How does a binder grip a surface crowded with positive charge? This site on thymocyte nuclear protein 1 presents arginines from both helices and loops, along with a tyrosine and several amide side chains. These groups interact well with water, so a nanobody must replace that water with well-placed partners.

Target sequence: MRVVCVCFQEMKFSIDDLAAAPNQTSCWDGVRNYQARNMMRDKMKAGDLGFFYHSSCPEPGIVGIVKVTKESYPDHSSWNKSSGHFDPRSVPESPIWFMVDVQLVRRLSRLISLHELKGYSDELQGLRLIARGSRLSIQPVAPDHWHRILALE

Starting nanobody: QVQLQESGGGLEQAGDSLRLSCAASGLTFEEYIDGWFRQAPGKEREFVAYILSSDGETYYTNSVKGRFTISRDNAKNTVYLQMNSLKPEDTAVYYCARDPDGGTGTEESDYDYWGQGTQVTVSS

Modelled complex:
């Protein structure tokens, strides 16, 4: 079972939005980073778990746990000029961008903020989420880091 | 830290070919993007081509598609730009760049490491 950190801009798609979705499940469209695309397309499997992380907000951090319910498929929003995720390089016969479906497993009992996580840098050594300048929307989480972060809850 | 050094620039006639090289040294990354950009006199620097380290996918700006080929030699940690059917409008300083975070490929601001540039001049 693979574990990941799934980063969403809170103002665009929050854990509350996911919780309100049908079956608490949503497609994760709009990923436009090749490293994240490769993770979705090539590595993520149904049943994989992840942290739901709020970014681009006053207090960024982990707020919940999700699971992958549908493995990668072409991100059709890349072809829609009126979407916020249009990319003219991507065409239906040769798609560049992919998405997965994620389902809410549970909310955390509290926010585990990025600030708090950086205070555990020794225990979380190598975690890309807390690395300086990280901008990845998906990143792997080592099993040891997964358990240590959950222990903060 | 990655250091990038372009070579192979020069003066060519329209219709000629030229191959640019970009040797990389320093830290290695698992997944990254290597790109070529160019800046013509009096113009902003523009995207030319990129190649993914992960599987070798490439993309080209429309004005060079079919004429230029980006490639890499992993053993030499070197990326190349083969420039065929040169036109005077290809005259520019050519820069190689590396995006260690695997961004979009075409956005200049995603690239953290840049070479010093090599001049390509194409006379009519």
């Amino acid at each position: 079972m693979r574990v990941v950190c799934v980063c969403f801009q809170e103002m665009k798609f929050s854990i509350d939005d996911l919780a309100a979705a049908p079956n608490q499940t949503s497609c994760w469209d709009g990923v436009r980073n090749y490293q994240a695309r490769n993770m979705m397309r090539d590595k993520m499997k149904a049943g994989d778990l992840g942290f739901f992380y709020h970014s681009s907000c006053p207090e960024p951090g982990i707020v919940g746990i999700v699971k992958v319910t549908k493995e990668s498929y072409p991100d059709h929003s890349s072809w829609n000029k009126s979407s916020g995720h249009f990319d003219p390089r991507s065409v239906p016969e040769s798609p560049i961008w992919f998405m997965v479906d994620v389902q809410l497993v549970r909310r955390l009992s509290r926010l585990i903020s990025l600030h708090e996580l950086k205070g555990y840098s020794d225990e979380l050594q190598g975690l890309r989420l807390i690395a300086r300048g990280s901008r990845l929307s998906i990143q792997p989480v080592a099993p040891d880091h997964w358990h240590r972060i959950l222990a903060l809850e | 830290q990655v250091q990038l050094q372009e070579s192979g620039g020069g003066l060519e006639q329209a219709g000629d070919s030229l191959r640019l090289s970009c040797a990389a040294s320093g830290l290695t990354f698992e997944e990254y993007i290597d790109g070529w950009f160019r800046q013509a006199p009096g113009k902003e620097r523009e995207f030319v081509a990129y190649i993914l380290s992960s599987d070798g996918e490439t993309y080209y700006t429309n004005s060079v598609k079919g004429r230029f080929t980006i490639s890499r030699d992993n053993a030499k940690n070197t990326v190349y730009l083969q420039m065929n059917s040169l036109k005077p409008e290809d005259t520019a300083v050519y820069y190689c760049a590396r995006d260690p975070d695997g961004g979009t490929g075409t956005e200049e601001s995603d690239y953290d490491y840049w070479g010093q540039g090599t001049q390509v001049t194409v006379s009519s």

Residues are numbered sequentially along each chain, not by an antibody scheme. Every structure and binding outcome here is predicted, not measured.

## Trial 1: position 33

Could methionine in place of Ile33 boost the nanobody's predicted binding?

Result: No, it likely reduces binding. Ile33, in CDR1, packs against the target's Tyr34, while the variant cannot be placed on the target with confidence. Methionine is also hydrophobic, but longer and more flexible, so the compact shape of isoleucine may matter. The starting design stays.

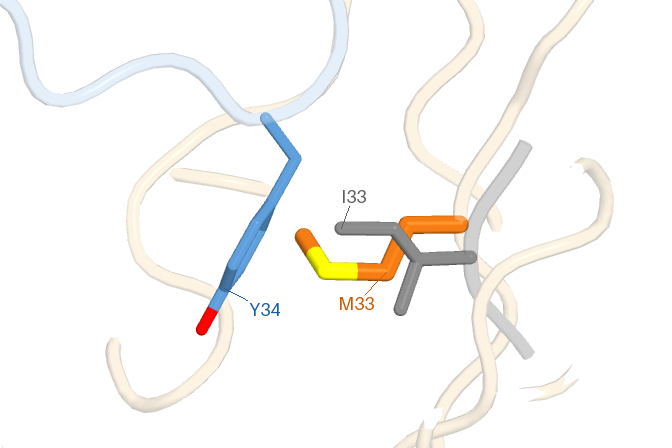
Methionine replaces Ile33 beside target Tyr34, with the old side chain gray, the new one orange and the target blue. Throughout, dashed lines are the polar contacts of just the one model drawn; some don't hold up in repeat predictions, and the text doesn't count them.

## Trial 2: position 55

Does glycine in place of Asp55 weaken the modelled interaction?

Result: No, the predicted interaction is essentially unaffected. Asp55, in CDR2, forms a salt bridge with target Arg41, whereas glycine makes no lasting contact. Binder Ser54 loses its hydrogen bond to target Asn38. Binder Asp101 and Gly102 lose backbone bonds to target Asn33, though Asp101 gains packing against Leu136. The bridge seems dispensable, perhaps because binder Glu57 also pairs with Arg41. With no gain, Asp55 stays.

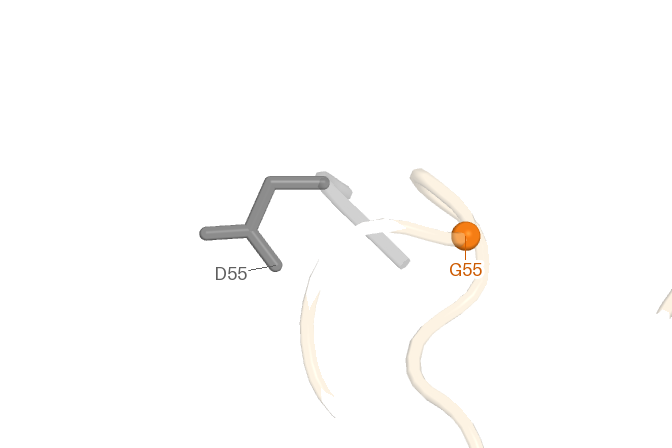
Glycine replaces Asp55, with the old binder overlaid on the new pose and no target residue near enough to draw.

## Trial 3: position 104

Is tryptophan in place of Thr104 a predicted gain-of-affinity substitution?

Result: No, it reduces predicted affinity. Thr104, in CDR3, makes a backbone hydrogen bond to target Arg89, and the variant has no reliable pose. A large indole ring probably crowds this stretch of the loop, which lies close against the target. The substitution is dropped.

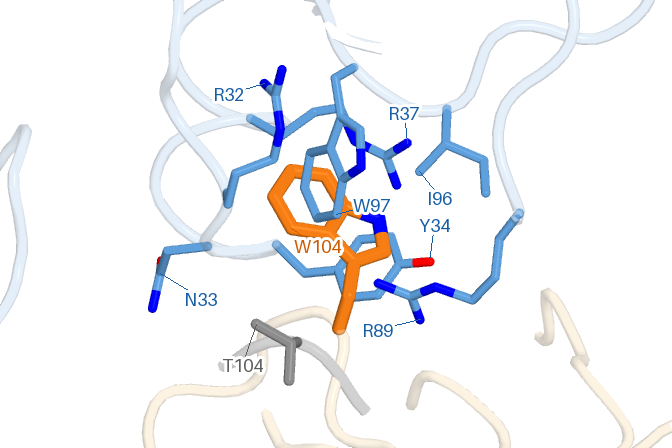
Tryptophan replaces Thr104, overlaid on the earlier pose among target Arg32, Asn33, Tyr34, Arg37, Arg89, Ile96 and Trp97.

## Trial 4: position 59

Can I order proline in place of Tyr59 without expecting to lose binding?

Result: No, predicted binding drops. Tyr59, in CDR2, lies against target Arg89, a pairing that suits an aromatic ring and a flat, positive guanidinium group. The variant's binding mode is uncertain. Proline removes the aromatic surface and constrains the backbone, and either could be responsible. Tyr59 stays.

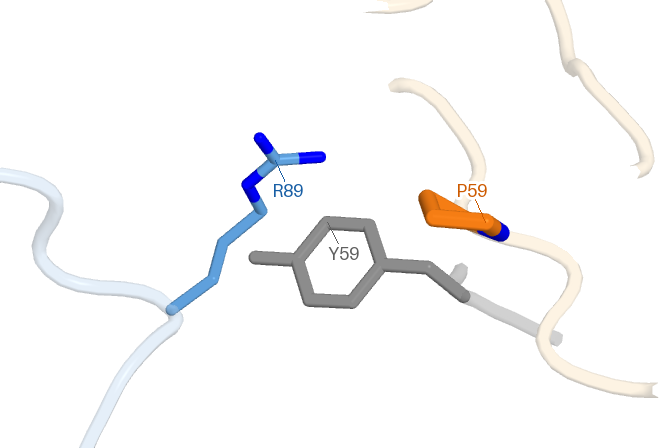
Proline replaces Tyr59 near target Arg89.

## Trial 5: position 57

Could lysine in place of Glu57 boost predicted binding?

Result: No, it likely reduces binding. Glu57, in CDR2, forms salt bridges with Arg37 and Arg41 on a target helix. With lysine, no trustworthy pose emerges. Putting a positive charge beside two arginines plausibly turns attraction into repulsion, and Glu57 is kept.

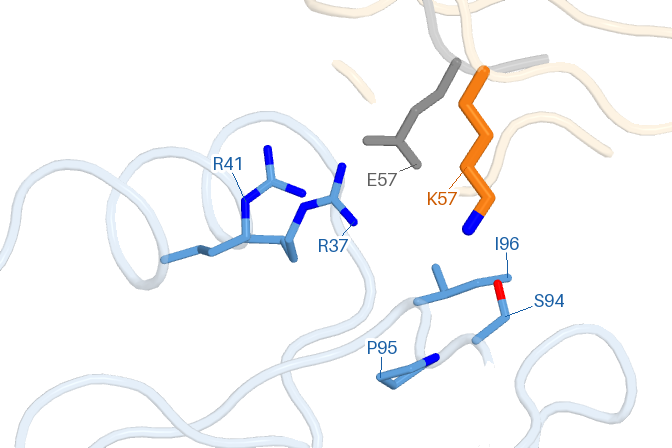
Lysine replaces Glu57 near target Arg37, Arg41, Ser94, Pro95 and Ile96.

## Trial 6: positions 33 and 54

Do phenylalanine in place of Ile33 and threonine in place of Ser54 weaken the modelled interaction?

Result: Yes, the pair is predicted to weaken it. Ile33 packs against target Tyr34, and Ser54, in CDR2, hydrogen-bonds to target Asn38. The variant cannot be positioned reliably. Both substitutions add bulk, which may spoil a close fit, but their effects cannot be separated. Neither is carried forward.

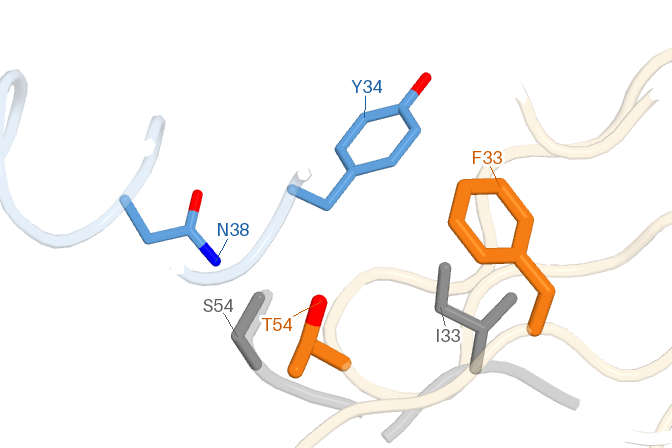
Phenylalanine replaces Ile33 and threonine replaces Ser54, near target Tyr34 and Asn38.

## Trial 7: positions 50 and 54

Are phenylalanine in place of Tyr50 and glycine in place of Ser54 predicted to raise affinity together?

Result: No, computed affinity falls. Tyr50, in CDR2, packs against target Tyr34 and hydrogen-bonds to both Tyr34 and Arg89, while Ser54 bonds to target Asn38. Each substitution removes a hydroxyl, and the variant has no dependable pose. Lost hydrogen bonds are a reasonable explanation, though either change could be the cause. Both are dropped.

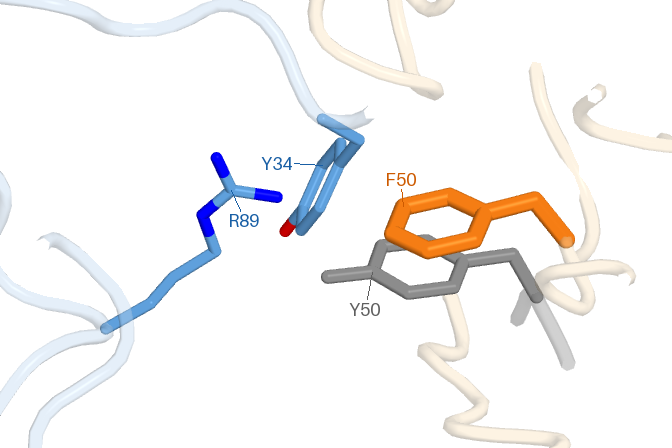
Phenylalanine replaces Tyr50 beside target Tyr34 and Arg89.

## Trial 8: position 50

Can I order glutamine in place of Tyr50 without expecting to lose binding?

Result: No, binding likely drops. The prediction settles on no clear pose. Glutamine can form hydrogen bonds, but it lacks the ring that rests against target Tyr34 and holds a hydroxyl within reach of Arg89. Polarity alone appears insufficient, so Tyr50 stays.

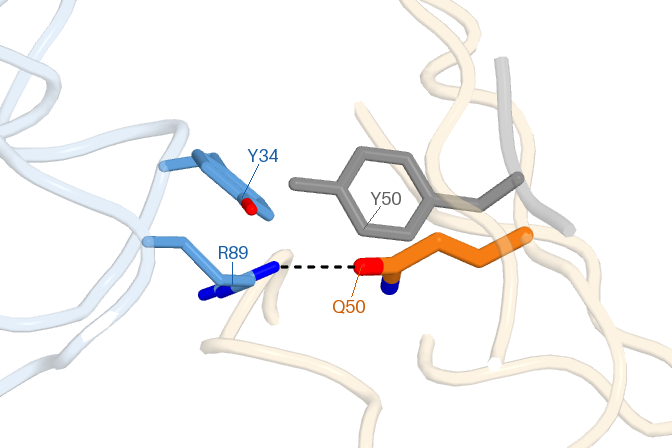
Glutamine replaces Tyr50 beside target Tyr34 and Arg89.

## Trial 9: position 101

Could alanine in place of Asp101 boost predicted binding?

Result: No, binding likely stays level. Asp101, in CDR3, makes a salt bridge with target Arg128 and a backbone hydrogen bond to target Asn33. Alanine only grazes the target's Asn33, Gln35, Arg135 and Leu136. The bridge may do little more than repay the cost of taking its charges out of water. The starting design remains the best design so far.

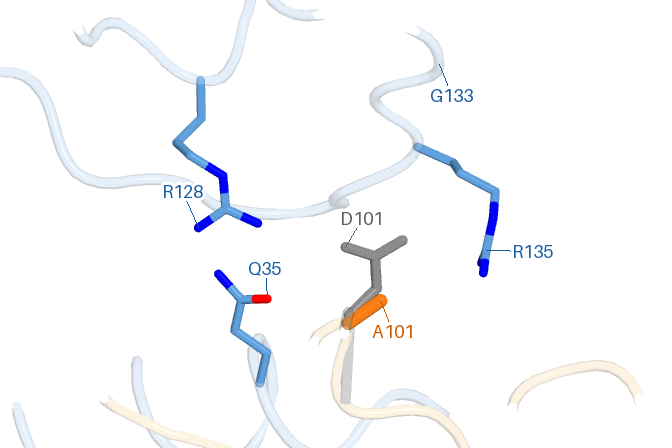
Alanine replaces Asp101 near target Gln35, Arg128, Gly133 and Arg135.

## Trial 10: positions 52 and 57

Do phenylalanine in place of Leu52 and leucine in place of Glu57 weaken the modelled interaction?

Result: Yes, the predicted interaction weakens. Leu52, in CDR2, packs against target Tyr34, and Glu57 bridges target Arg37 and Arg41. The variant finds no convincing pose. Losing the acid could explain this, consistent with the lysine trial, but so could crowding by phenylalanine. Neither is kept.

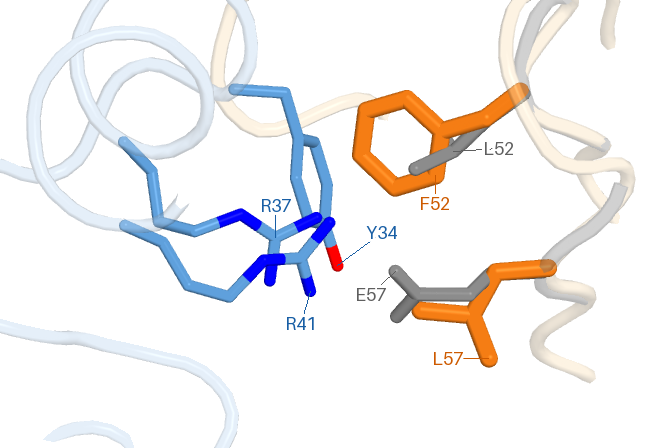
Phenylalanine replaces Leu52 and leucine replaces Glu57, overlaid on the earlier pose near target Tyr34, Arg37 and Arg41.

## Trial 11: position 104

Is serine in place of Thr104 a predicted gain-of-affinity substitution?

Result: Yes, predicted affinity improves. Serine keeps the backbone hydrogen bond to target Arg89. Binder Asp101 loses its bridge to target Arg128, and both it and Gly102 lose backbone bonds to target Asn33, so the contacts do not explain the gain. Together with the tryptophan result, it suggests that a small side chain fits best. Ser104 joins the best design so far.

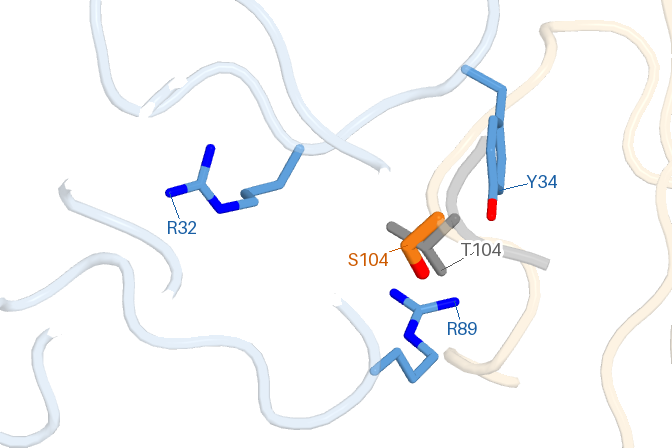
Serine replaces Thr104 near target Arg32, Tyr34 and Arg89.

## Trial 12: position 112

Can I order threonine in place of Asp112 without expecting to lose binding?

Result: Yes, predicted binding holds steady. Asp112, late in CDR3, only brushes target Arg135, and threonine makes no persistent contact. An acid this peripheral probably contributes little. The substitution brings no gain and is not adopted.

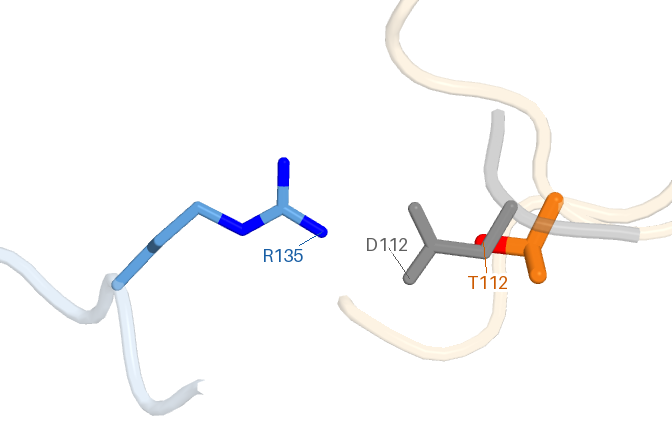
Threonine replaces Asp112 near target Arg135.

## Trial 13: position 31

Could aspartate in place of Glu31 boost predicted binding?

Result: Yes, it likely boosts binding. Glu31, in CDR1, makes only glancing contact with target Gln35 and Asn38. Aspartate packs against Gln35 and hydrogen-bonds to Asn38, while binder Asp101 regains its bridge to target Arg128 and packs against Leu136. The shorter acid may meet the helix's amides with less flexibility to give up. Asp31 is carried forward with Ser104.

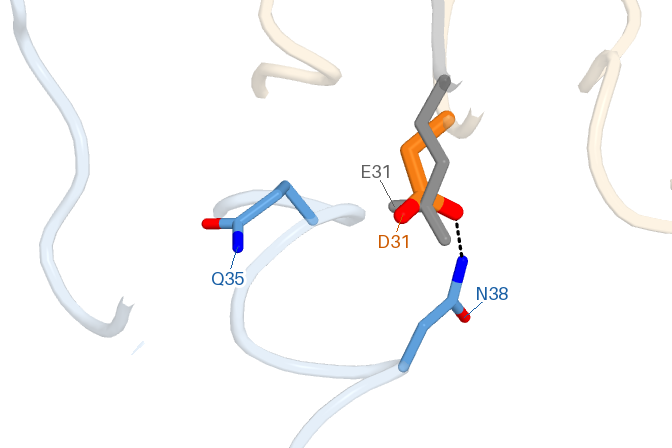
Aspartate replaces Glu31 beside target Gln35 and Asn38.

## Trial 14: position 59

Does glutamine in place of Tyr59 weaken the modelled interaction?

Result: Yes, it is predicted to weaken it. Where tyrosine packs against target Arg89, glutamine just skims Arg89 and Ile96. Binder Ser104 also loses its backbone bond to Arg89. With proline faring worse too, the aromatic ring seems important, perhaps for holding that arginine in place. Tyr59 stays.

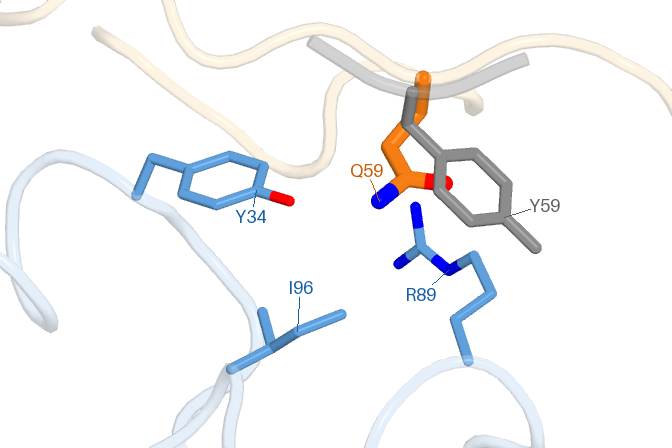
Glutamine replaces Tyr59 near target Tyr34, Arg89 and Ile96.

## Trial 15: positions 107 and 108

Are proline in place of Glu107 and leucine in place of Glu108 predicted to raise affinity together?

Result: Yes, computed affinity improves. Neither CDR3 position contacts the target consistently, before or after. Binder Asp101 loses its packing against target Leu136, and binder Asp110 loses a backbone hydrogen bond to target Arg135, so contacts offer no explanation. The pair might favor a useful loop shape, but neither substitution can be credited alone. Both join the best design so far.

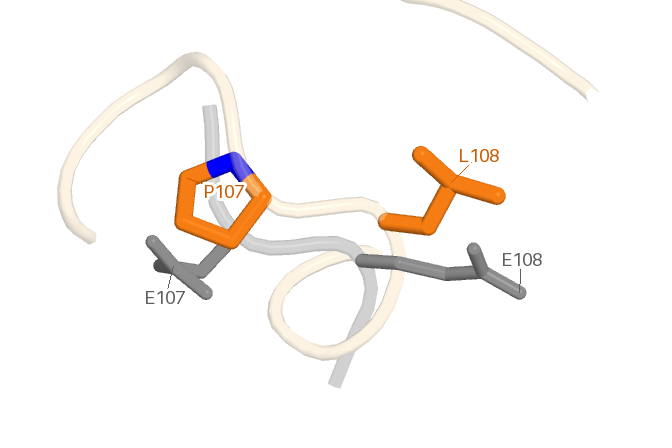
Proline replaces Glu107 and leucine replaces Glu108, with no target residue near enough to draw.

## Trial 16: position 31

Can I order glutamate in place of Asp31 without expecting to lose binding?

Result: No, predicted binding drops. Aspartate now simply hydrogen-bonds to target Asn38. Glutamate also bonds to Asn38 and adds packing and a backbone hydrogen bond with target Gln35, while binder Gly102 regains its backbone bond to target Asn33. These extra contacts do not account for the decline, but both comparisons at this position favor the shorter acid. Asp31 stays.

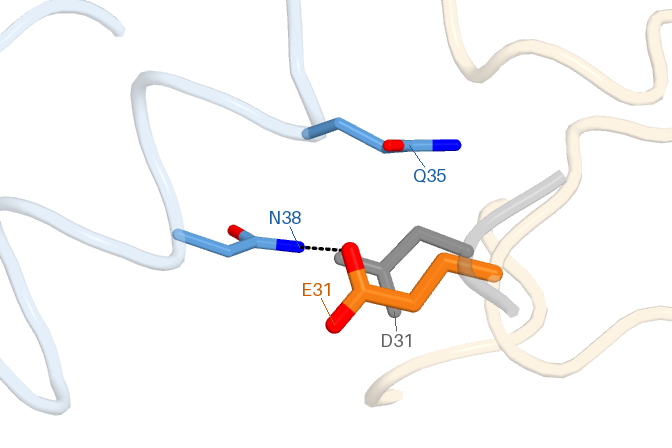
Glutamate replaces Asp31 beside target Gln35 and Asn38.

## Trial 17: position 106

Could proline in place of Thr106 boost predicted binding?

Result: No, it likely reduces binding sharply. Thr106, in CDR3, by now touches target Arg89 only lightly, yet the variant has no credible pose. So faint a contact hardly explains the loss. A second proline directly before Pro107 may instead distort the loop that carries binder residues 102 to 104 to the target. Thr106 stays.

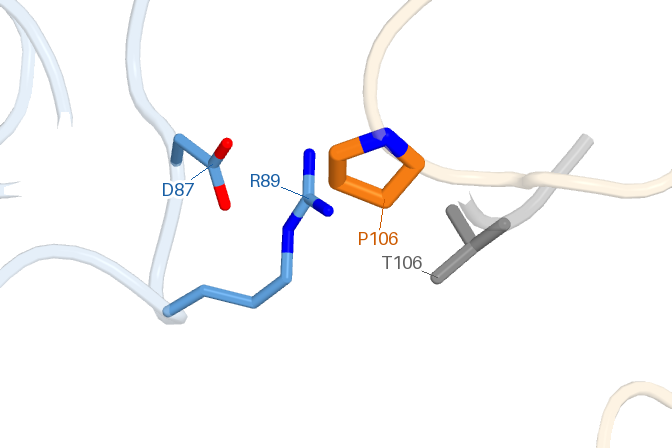
Proline replaces Thr106, overlaid on the earlier pose near target Asp87 and Arg89.

## The final design

The best design overall comes from trial 15 and carries Asp31, Ser104, Pro107 and Leu108. Its predicted binding is far better than the starting design's, although the modelled interface is only moderately confident.

Final nanobody: QVQLQESGGGLEQAGDSLRLSCAASGLTFEDYIDGWFRQAPGKEREFVAYILSSDGETYYTNSVKGRFTISRDNAKNTVYLQMNSLKPEDTAVYYCARDPDGGSGTPLSDYDYWGQGTQVTVSS

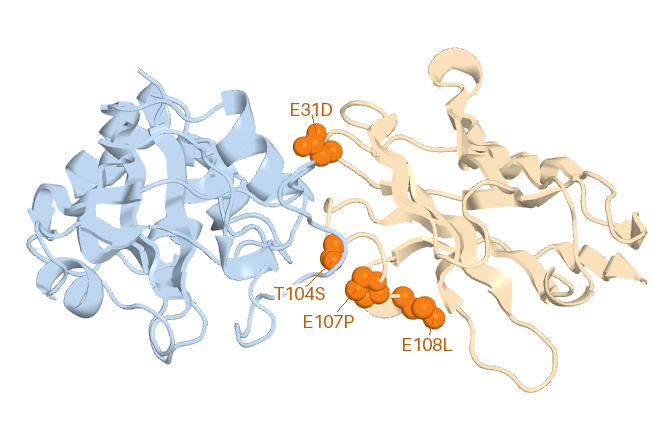
The final complex has the target in pale blue and the binder in pale orange, with side chains that differ from the start as orange spheres.

## What this target wants

The predictions favor a close fit around the target's Tyr34 and Arg89. Binder Ile33, Tyr50 and Leu52 pack against Tyr34, and Tyr50 hydrogen-bonds to both target residues. Binder Tyr59 supplies an aromatic face for Arg89. In CDR3, the backbones of Gly102 and Gly103 bond to the target's Tyr34, with Gly102 also reaching Gln35, and a small serine at 104 makes a backbone bond to Arg89.

Acids appear to differ in value. The predictions favor glutamate at binder position 57, facing target Arg37 and Arg41, and aspartate at 31, which joins Ser54 in bonding to target Asn38. Binder Asp55, Asp101 and Asp112 can each be replaced with little predicted change, and Asp101 switches partners, ending at target Arg135. Binder Glu30 pairs with target Arg128 in the final model but is untested. Away from the contacts, Pro107 and Leu108 are favored as a pair.

The predictions argue against a positive charge at binder position 57, loss of the tyrosine at 50 or 59, methionine at 33, a bulky residue at 104 and, most strongly, proline at 106 beside Pro107.